# Nanobody variants against a bacterial CdiI immunity protein

The target is a bacterial CdiI immunity protein domain-containing protein.

Target sequence: MRVGKHTIFMIKFITDFINGEIERYFFDLDYSAYVIEHFPHMEYENSELADKFAHTVDRAYELGTSPGLSDEEFRMEIANAFNEWLGEKRPNLI

Starting nanobody: QVQLVESGGGMVQPGGSLRLSCAASGFISQYAWMSWVRRAPGKGPEWVSTIFVGYDITSYADSVKGRFTISRDNAKNTLYLQMNSLKPEDTALYYCAREFGRGIKPAFDHWGQGTQVTVSS

A model of the two together, with the target as the first chain:
């Protein structure tokens, strides 16, 4: 699928968290501001994909700011939501 | 670490086609952003195309949209650039590169040797 620069920015930001390149604290510092800034542009780039972001990654973020999740559990929930958002296409799944 | 080897360049007439290959040795993450970058004689590097490896998400420079197609074969650990409707201004040394870091402006930490594409009548 094709995407624009705002969707690419959000993918990179979220994968940096999933990969452990940034810790939960830094992810939380920027997440809401980045969604506010980039989401309207993501809607312009691909409205279906942006809507799916809202129902997958953004929903997982909201639920994970509630009690009970360790940082590692939260990272895994974000990773699961990310794969749901983009429809993971890994060769080793075959 | 990862080594990148480009191939498939050559001399072609305007309107012709070429397919470039980039063979990677070593591990390429499903979250990797791999790019084709070109450098024309006497000019700086120009970004051509990018792919998000595990998800086949692609992006292109305006100058190549509709003419070039980036793709990959994960089983062969190989990246491709199909170049159609070639023009003299496409003449350049073409590199594949692994993108490094976060942000809108890409930075690259691994480069191949490049493969020369020459489009002339």
């Amino acid at each position: 699928m094709r995407v624009g620069k705002h969707t690419i920015f959000m993918i990179k930001f979220i994968t940096d968290f999933i990969n452990g390149e940034i810790e939960r604290y830094f992810f939380d510092l920027d997440y809401s501001a980045y969604v506010i800034e980039h989401f309207p542009h993501m809607e312009y780039e691909n409205s279906e994909l942006a809507d799916k972001f809202a129902h997958t990654v953004d929903r997982a973020y909201e639920l994970g700011t509630s009690p009970g999740l360790s940082d590692e559990e939260f990272r895994m929930e974000i990773a699961n939501a990310f794969n749901e958002w983009l429809g993971e296409k890994r060769p080793n799944l075959i | 670490q990862v080594q990148l080897v480009e191939s498939g360049g050559g001399m072609v007439q305007p309107g012709g086609s070429l397919r470039l290959s980039c063979a990677a040795s070593g591990f390429i993450s499903q979250y990797a952003w791999m790019s084709w970058v070109r450098r024309a004689p006497g000019k700086g590097p120009e970004w051509v195309s990018t792919i998000f490896v595990g998800y086949d998400i692609t992006s292109y420079a305006d100058s190549v949209k509709g003419r070039f197609t980036i793709s990959r074969d994960n089983a062969k650990n190989t990246l491709y650039l199909q170049m159609n409707s070639l023009k003299p201004e496409d003449t350049a040394l073409y590199y594949c590169a692994r993108e490094f870091g976060r942000g809108i402006k890409p930075a690259f930490d691994h480069w191949g040797q490049g493969t020369q594409v020459t489009v002339s009548s």

All structures and outcomes here are computed predictions rather than measurements, and real binding may differ.

1. The first variant makes three swaps in the binder's CDR2: F52Y, G54P and I57V. Phe52 rests on target Ile11 and Phe82, Gly54 grazes target Lys89 and Arg90, and Ile57 lies against target Met1, Val3 and Leu86. The variant is predicted to bind far less tightly than the starting design, which remains the current lead. It has no reliable placement on the target. Proline may distort the loop, or the altered side chains may fit their nonpolar partners poorly, but these effects cannot be separated.

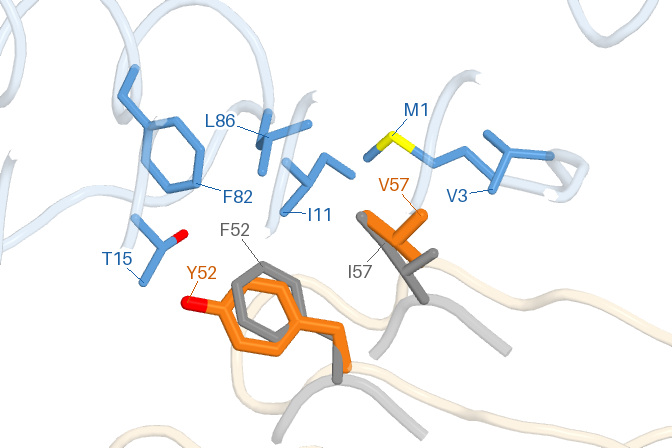
I57V and F52Y are shown with target Met1, Val3, Ile11, Phe82 and Leu86, with old side chains in gray, new ones in orange and target residues in blue. These views use one predicted model apiece and draw its polar contacts as dashes; a bond that most other predictions lack is treated as absent in the text.

2. D56W replaces CDR2 Asp56, which leans on target Lys89 and shares a backbone hydrogen bond with target Met1. The swap seems to hurt predicted binding badly and is dropped. No dependable complex emerges. A backbone bond does not itself require aspartate, so the trouble may be tryptophan's bulk or the loss of a negative charge beside the lysine.

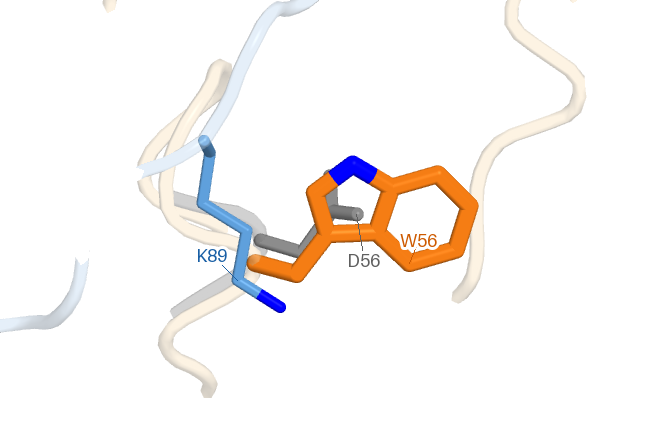
D56W is shown beside target Lys89.

3. D56Y changes the same aspartate, next to target Met1 and Lys89, while G103V replaces a CDR3 glycine that brushes target Lys12. Given these swaps, binding is expected to diminish, and the current lead stands. The binding geometry is uncertain. An aromatic ring may again be unsuitable at binder position 56, although the branched valine could also restrict CDR3.

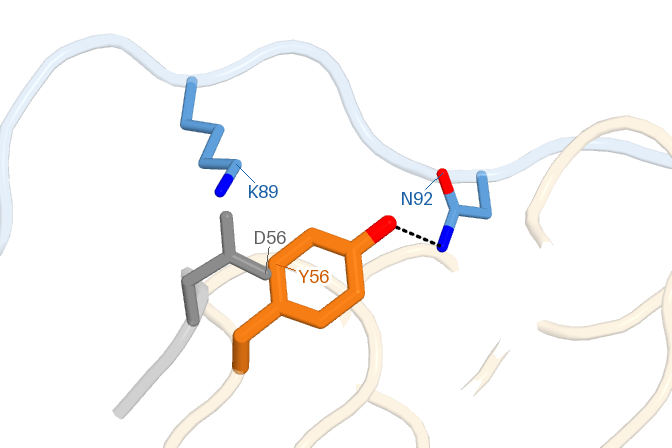
D56Y is shown with target Lys89 and Asn92.

4. Q30R and V53P alter two peripheral binder residues: Gln30 in CDR1 only just reaches target Glu88, and Val53 in CDR2 has no lasting contact. Together they render the binder much less sticky in the prediction, and neither is carried forward. The nanobody finds no convincing position. Since little direct contact is at stake, a plausible cause is that proline constrains the backbone next to binder Phe52.

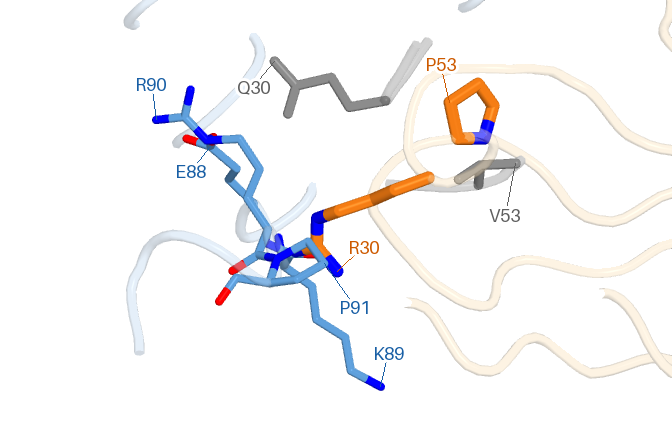
V53P and Q30R are laid onto the earlier design's pose, near target Glu88, Lys89, Arg90 and Pro91.

5. This variant combines Y55I, G103N and I104F. Tyr55 in CDR2 covers target Phe82, Leu86 and Glu88 and hydrogen-bonds to target Asn83. In CDR3, Gly103 skims target Lys12 and Ile104 meets target Phe9. Interaction is predicted to be strongly disfavoured, so the starting design stays. There is no trustworthy structure to inspect. Isoleucine offers neither tyrosine's broad ring nor its hydroxyl, which could explain the loss, though the CDR3 swaps may contribute.

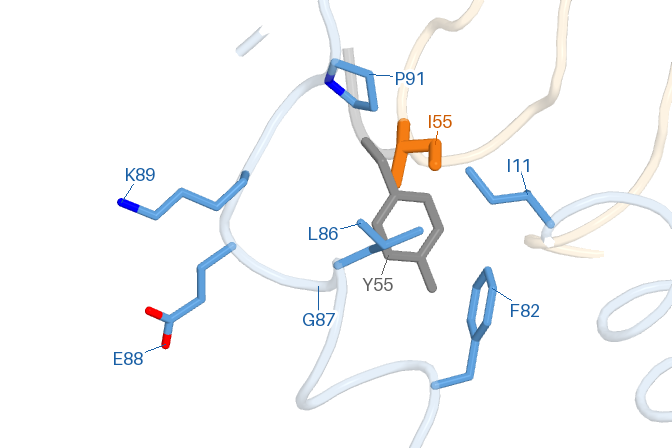
Y55I is shown among target Ile11, Phe82, Leu86, Gly87 and Glu88.

6. W33M replaces the CDR1 tryptophan that sits against Ile8, Ile11 and Lys12 on a target helix. Predicted affinity increases, and this variant becomes the current lead. Met33 keeps the same partners. Elsewhere, binder Phe52 gains contact with target Leu86, binder Tyr55 with target Gly87 and binder Ser59 with target Val3, while binder Arg102 leaves target Lys12. The slimmer, flexible methionine may preserve nonpolar packing while letting CDR2 settle closer.

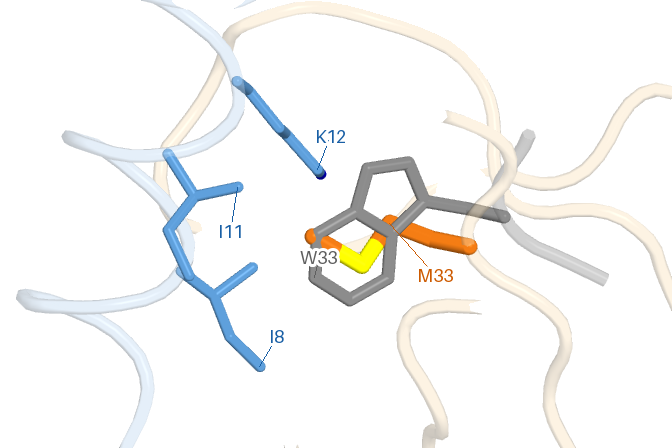
W33M is shown against target Ile8, Ile11 and Lys12.

7. Y55W enlarges binder Tyr55, which now contacts target Phe82, Leu86, Gly87 and Glu88 and hydrogen-bonds to target Asn83. The modelled complex is less tight than with the current lead, and the swap is set aside. Trp55 keeps target Phe82 and Leu86, reaches Lys89, and bonds to the Gly87 backbone in place of Asn83. Target Lys89 gains a hydrogen bond with binder Gln30 but loses its backbone bond with binder Gly54. The larger ring appears to rearrange contacts along this target loop, at a net cost in this background.

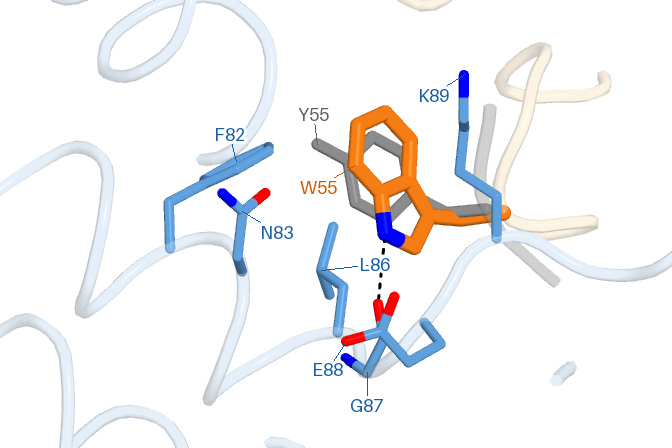
Y55W is shown with target Phe82, Asn83 and Leu86 through Lys89.

8. G54Q, D56E and I104F come together. Binder Gly54 and Asp56 make backbone hydrogen bonds to target Lys89 and Met1 respectively, with Asp56 also touching that lysine, and binder Ile104 lies on target Lys5, His6 and Phe9. The combination seems very damaging to predicted binding and is not kept. Its placement is unresolved. Glutamine may disfavour a turn that glycine permits, or phenylalanine may crowd the target, but no swap is isolated.

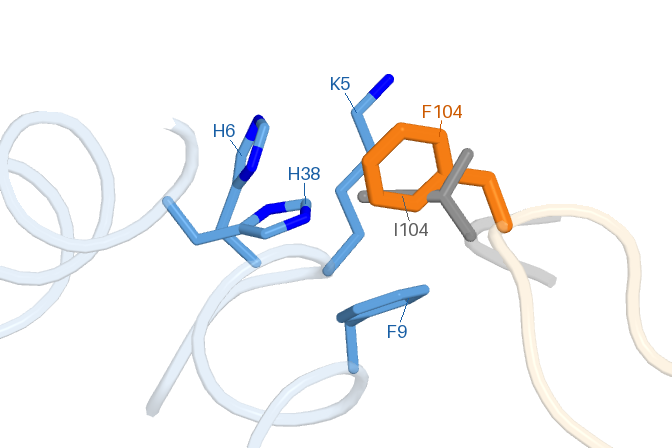
I104F is shown with target Lys5, His6, Phe9 and His38.

9. F52L and Y55W change two CDR2 aromatics that share target Phe82 and Leu86, with Phe52 also touching target Ile11. Binding is expected to be diminished, leaving the current lead in place. Leu52 holds target Ile11 and Phe82 but loses Leu86, and Trp55 again bonds to the backbone of target Gly87. The bond between binder Gly54 and target Lys89 disappears as before. Because Y55W alone also fares worse, leucine cannot be assigned the blame.

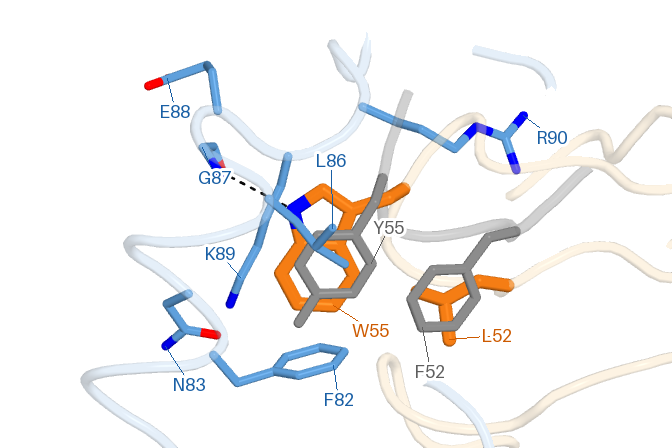
Y55W and F52L are shown near target Phe82, Asn83 and Leu86 through Arg90.

10. Q30Y, D56H and R102E span all three binder CDRs. Gln30 touches target Pro91, Asp56 engages target Met1 and Lys89, and Arg102 forms a salt bridge with target Asp16. The swaps leave the modelled binder far less sticky and are discarded. No credible bound arrangement results. Placing glutamate near the target's aspartate probably turns attraction into repulsion, although the other swaps may add to the loss.

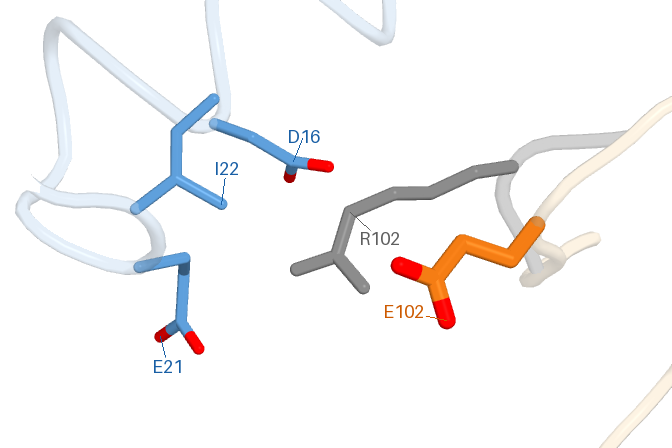
R102E is laid onto the earlier design's pose, beside target Asp16, Glu21 and Ile22.

11. R102S changes only the CDR3 arginine paired with target Asp16. Interaction is predicted to be disfavoured, so arginine stays. Ser102 still hydrogen-bonds to that aspartate, but a neutral hydroxyl is probably a weaker partner than a positive charge. The effect may also spread, since binder Gly101 loses its backbone bond to target Lys12 and binder Gly54 loses its own to target Lys89.

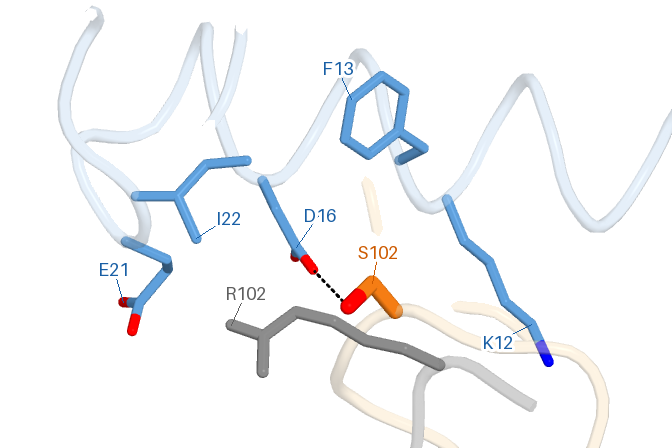
R102S is shown with target Lys12, Phe13, Asp16, Glu21 and Ile22.

12. Y55W is paired with G101L. Binder Tyr55 lies over target Phe82 and Leu86, and the backbone of Gly101 in CDR3 bonds to target Lys12. Computed affinity decreases sharply, and the current lead is unchanged. The complex is too uncertain to yield contacts. The drop exceeds that for Y55W alone, suggesting that Leu101 is hard to accommodate in this version of the binder.

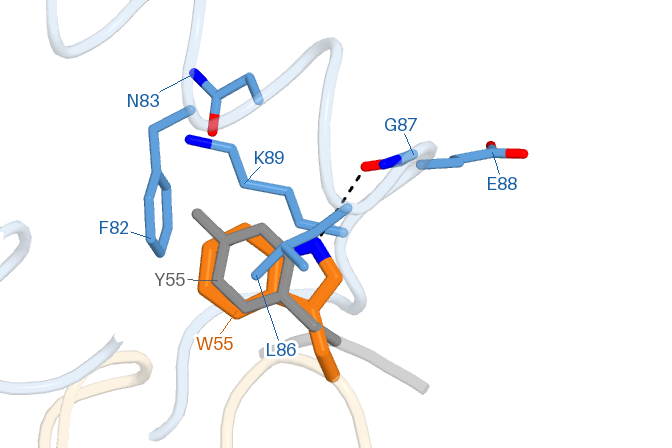
Y55W is shown beside target Phe82, Asn83 and Leu86 through Lys89.

13. I57L replaces the CDR2 isoleucine nestled among target Met1, Val3 and Leu86. The variant is predicted to bind far less tightly than the current lead, so Ile57 is retained. No well-defined binding mode appears. Leucine has the same size and similar hydrophobicity but branches farther from the backbone, so this position probably depends on exact shape or on isoleucine's preference for an extended backbone.

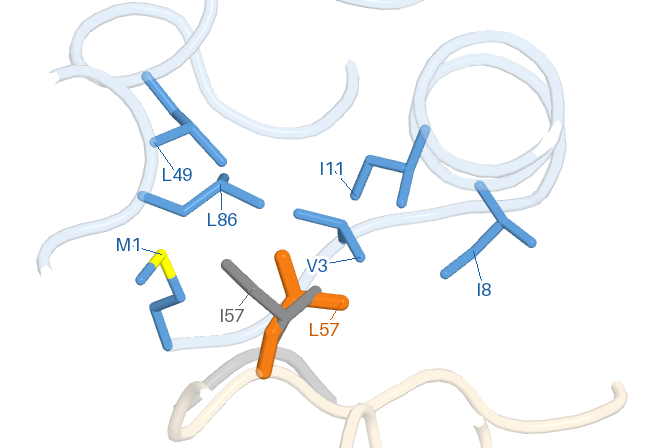
I57L is shown among target Met1, Val3, Ile8, Ile11, Leu49 and Leu86.

14. M33W accompanies Y55W and G101L. Binder Met33 touches target Ile8, Ile11 and Lys12, binder Tyr55 covers the patch around target Phe82 and Leu86, and binder Gly101 bonds to target Lys12. Binding is expected to improve, and all three swaps enter the current lead. The nanobody shifts on the target. Trp33 keeps methionine's partners and adds a hydrogen bond to target Thr15, while Trp55 lies on target Phe82, Leu86 and Lys89 and bonds to the Gly87 backbone. Leu101 settles against target Phe9, Lys12 and Phe13, its backbone bonding to Asp16. Binder Tyr31 gains hydrogen bonds to target Asn19 and Asn83, as binder Gly54 and Asp56 lose their backbone bonds. Only position 33 differs from variant 12, so tryptophan there is what makes the other two swaps workable, perhaps by supporting an orientation with room for the leucine.

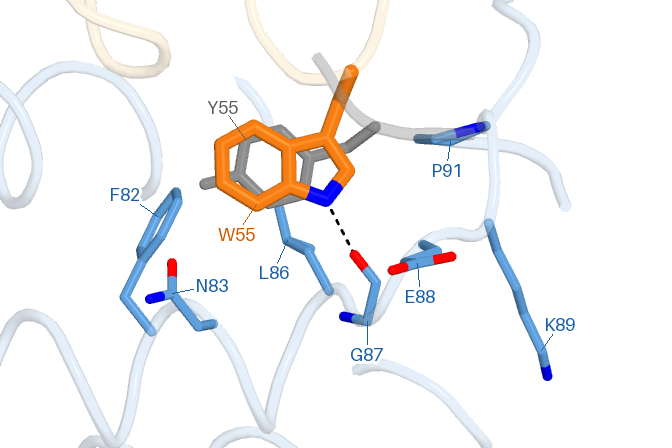
Y55W is shown with target Phe82, Asn83, Leu86 through Lys89, and Pro91.

15. D56G and I104G remove two binder side chains: Asp56, now against target Arg90, and Ile104, against target Phe9. The pair seems to help predicted binding and is carried forward. Gly56 only brushes target Arg90, and Gly104 skims target Phe9 and Tyr34. New hydrogen bonds join binder Gln30 to target Lys89, and binder Gly54 and Arg72 to the backbone of target Arg90. Less bulk or more flexibility may let that target loop approach, though neither swap is tested alone.

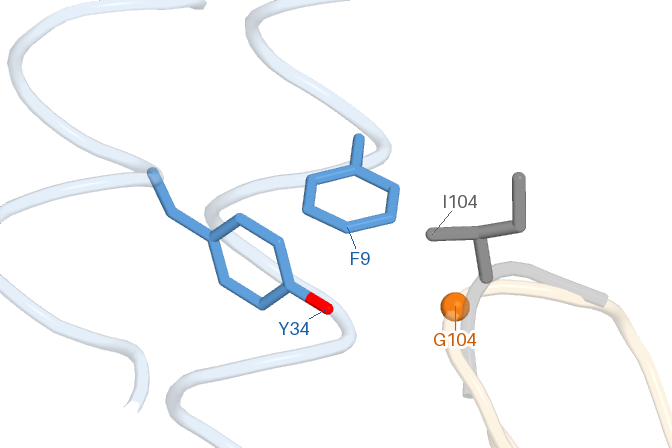
I104G is shown with target Phe9 and Tyr34.

16. This variant carries Q30R, F52L and G54S. Binder Gln30 hydrogen-bonds to target Lys89, binder Phe52 rests on target Ile11, Thr15 and Phe82, and binder Gly54 shares a backbone bond with target Arg90. The swaps render the binder stickier in the prediction, making this the current lead. Arg30 forms a salt bridge with target Glu88 and a hydrogen bond with target Asn83. Leu52 makes only glancing contacts, Ser54 has no stable partner, and binder Arg72 releases target Arg90. The arginine's polar contacts may outweigh these losses, but its contribution is not isolated.

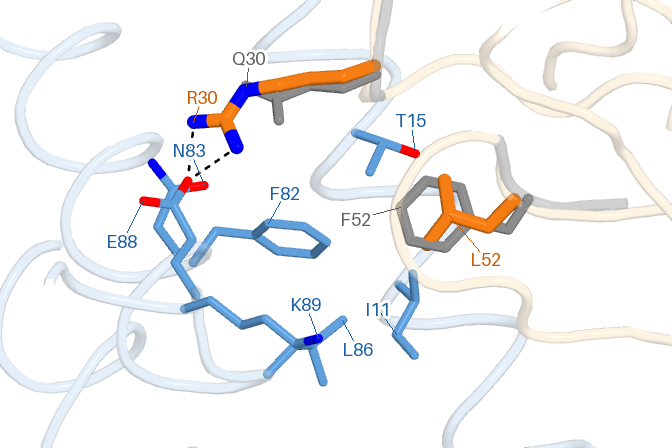
F52L and Q30R are shown with target Ile11, Thr15, Phe82, Asn83, Leu86, Glu88 and Lys89.

17. Y31R replaces the CDR1 tyrosine that spans target Thr15, Ile18, Phe82 and Asn83, hydrogen-bonding to Asn83 and, through its backbone, to target Asn19. Interaction is predicted to be heavily disfavoured, and tyrosine stays. The variant cannot be placed with confidence. A flexible, charged arginine is probably a poor substitute for a flat ring on this partly nonpolar helical surface.

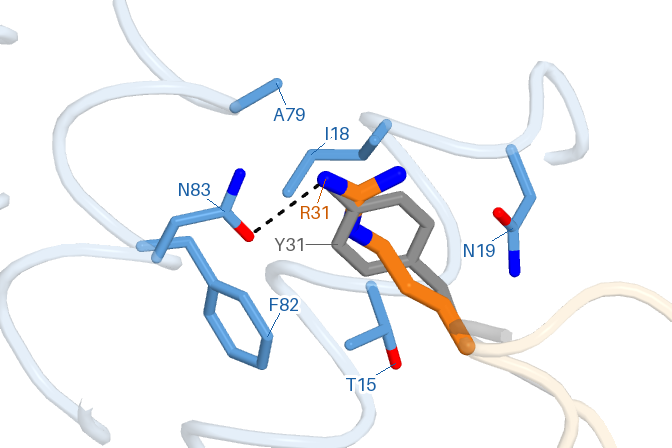
Y31R is shown among target Thr15, Ile18, Asn19, Ala79, Phe82 and Asn83.

18. M34L, G56D and G104S alter lightly engaged binder positions. Met34 in CDR1 and Gly56 have no persistent contacts, and Gly104 grazes target Phe9 and Tyr34. Predicted affinity is roughly maintained, and the current lead is kept. Leu34 and Asp56 also lack steady partners, while Ser104 meets target Phe9 and binder Trp55 regains target Lys89. These positions seem tolerant of modest changes here, although opposing effects could cancel.

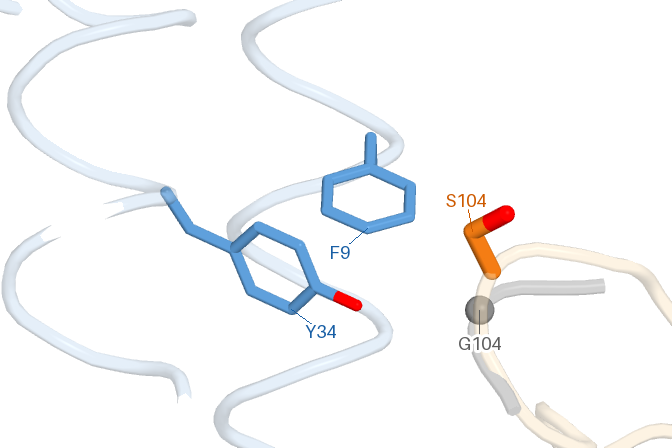
G104S is shown beside target Phe9 and Tyr34.

The best design overall is variant 16, which is predicted to bind far better than the start. It carries Q30R, F52L, G54S, Y55W, D56G, G101L and I104G, with the original tryptophan at position 33.

Final sequence: QVQLVESGGGMVQPGGSLRLSCAASGFISRYAWMSWVRRAPGKGPEWVSTILVSWGITSYADSVKGRFTISRDNAKNTLYLQMNSLKPEDTALYYCAREFLRGGKPAFDHWGQGTQVTVSS

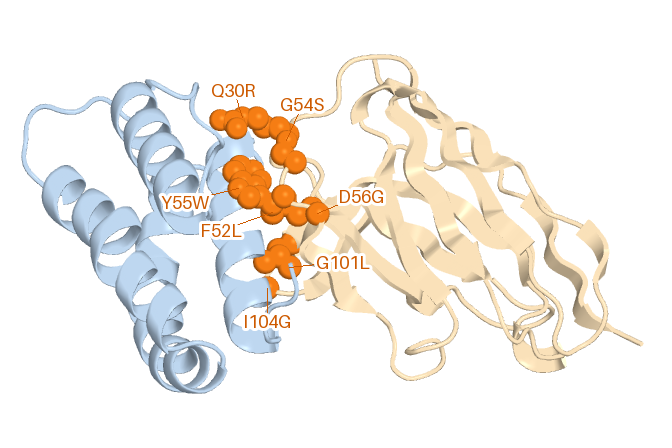
The whole final complex is shown with the target in pale blue, the binder in pale orange and side chains that differ from the start as orange spheres.

The predictions favour a binder that covers the target's helices with aromatic and aliphatic side chains. Binder Tyr31 spans target Thr15, Ile18, Phe82 and Asn83, and binder Trp33 lies on target Ile11 and Lys12 while bonding to Thr15. Binder Trp55 covers target Phe82 and Leu86, binder Leu101 covers target Phe9, Lys12 and Phe13, and binder Ile57 meets target Met1 and Ile8. Positions 33, 55 and 101 are best chosen together: Met33 is preferred alongside Tyr55 and Gly101, but Trp33 alongside Trp55 and Leu101.

Around that core, the favoured design offers complementary charges. Binder Arg30, Arg98 and Glu99 pair with target Glu88, Glu21 and Lys12 respectively, and binder Ser29 adds a hydrogen bond to target Asn19. Arginine is also preferred to serine at binder position 102, as tested before the shift in orientation. Small residues suffice at 56 and 104 after that shift.

The predictions argue most directly against arginine at binder position 31, tryptophan at 56 and even the conservative leucine at 57. Proline at 53 or 54, glutamate at 102 and phenylalanine at 104 also warrant caution, though each appears only in combination with other swaps.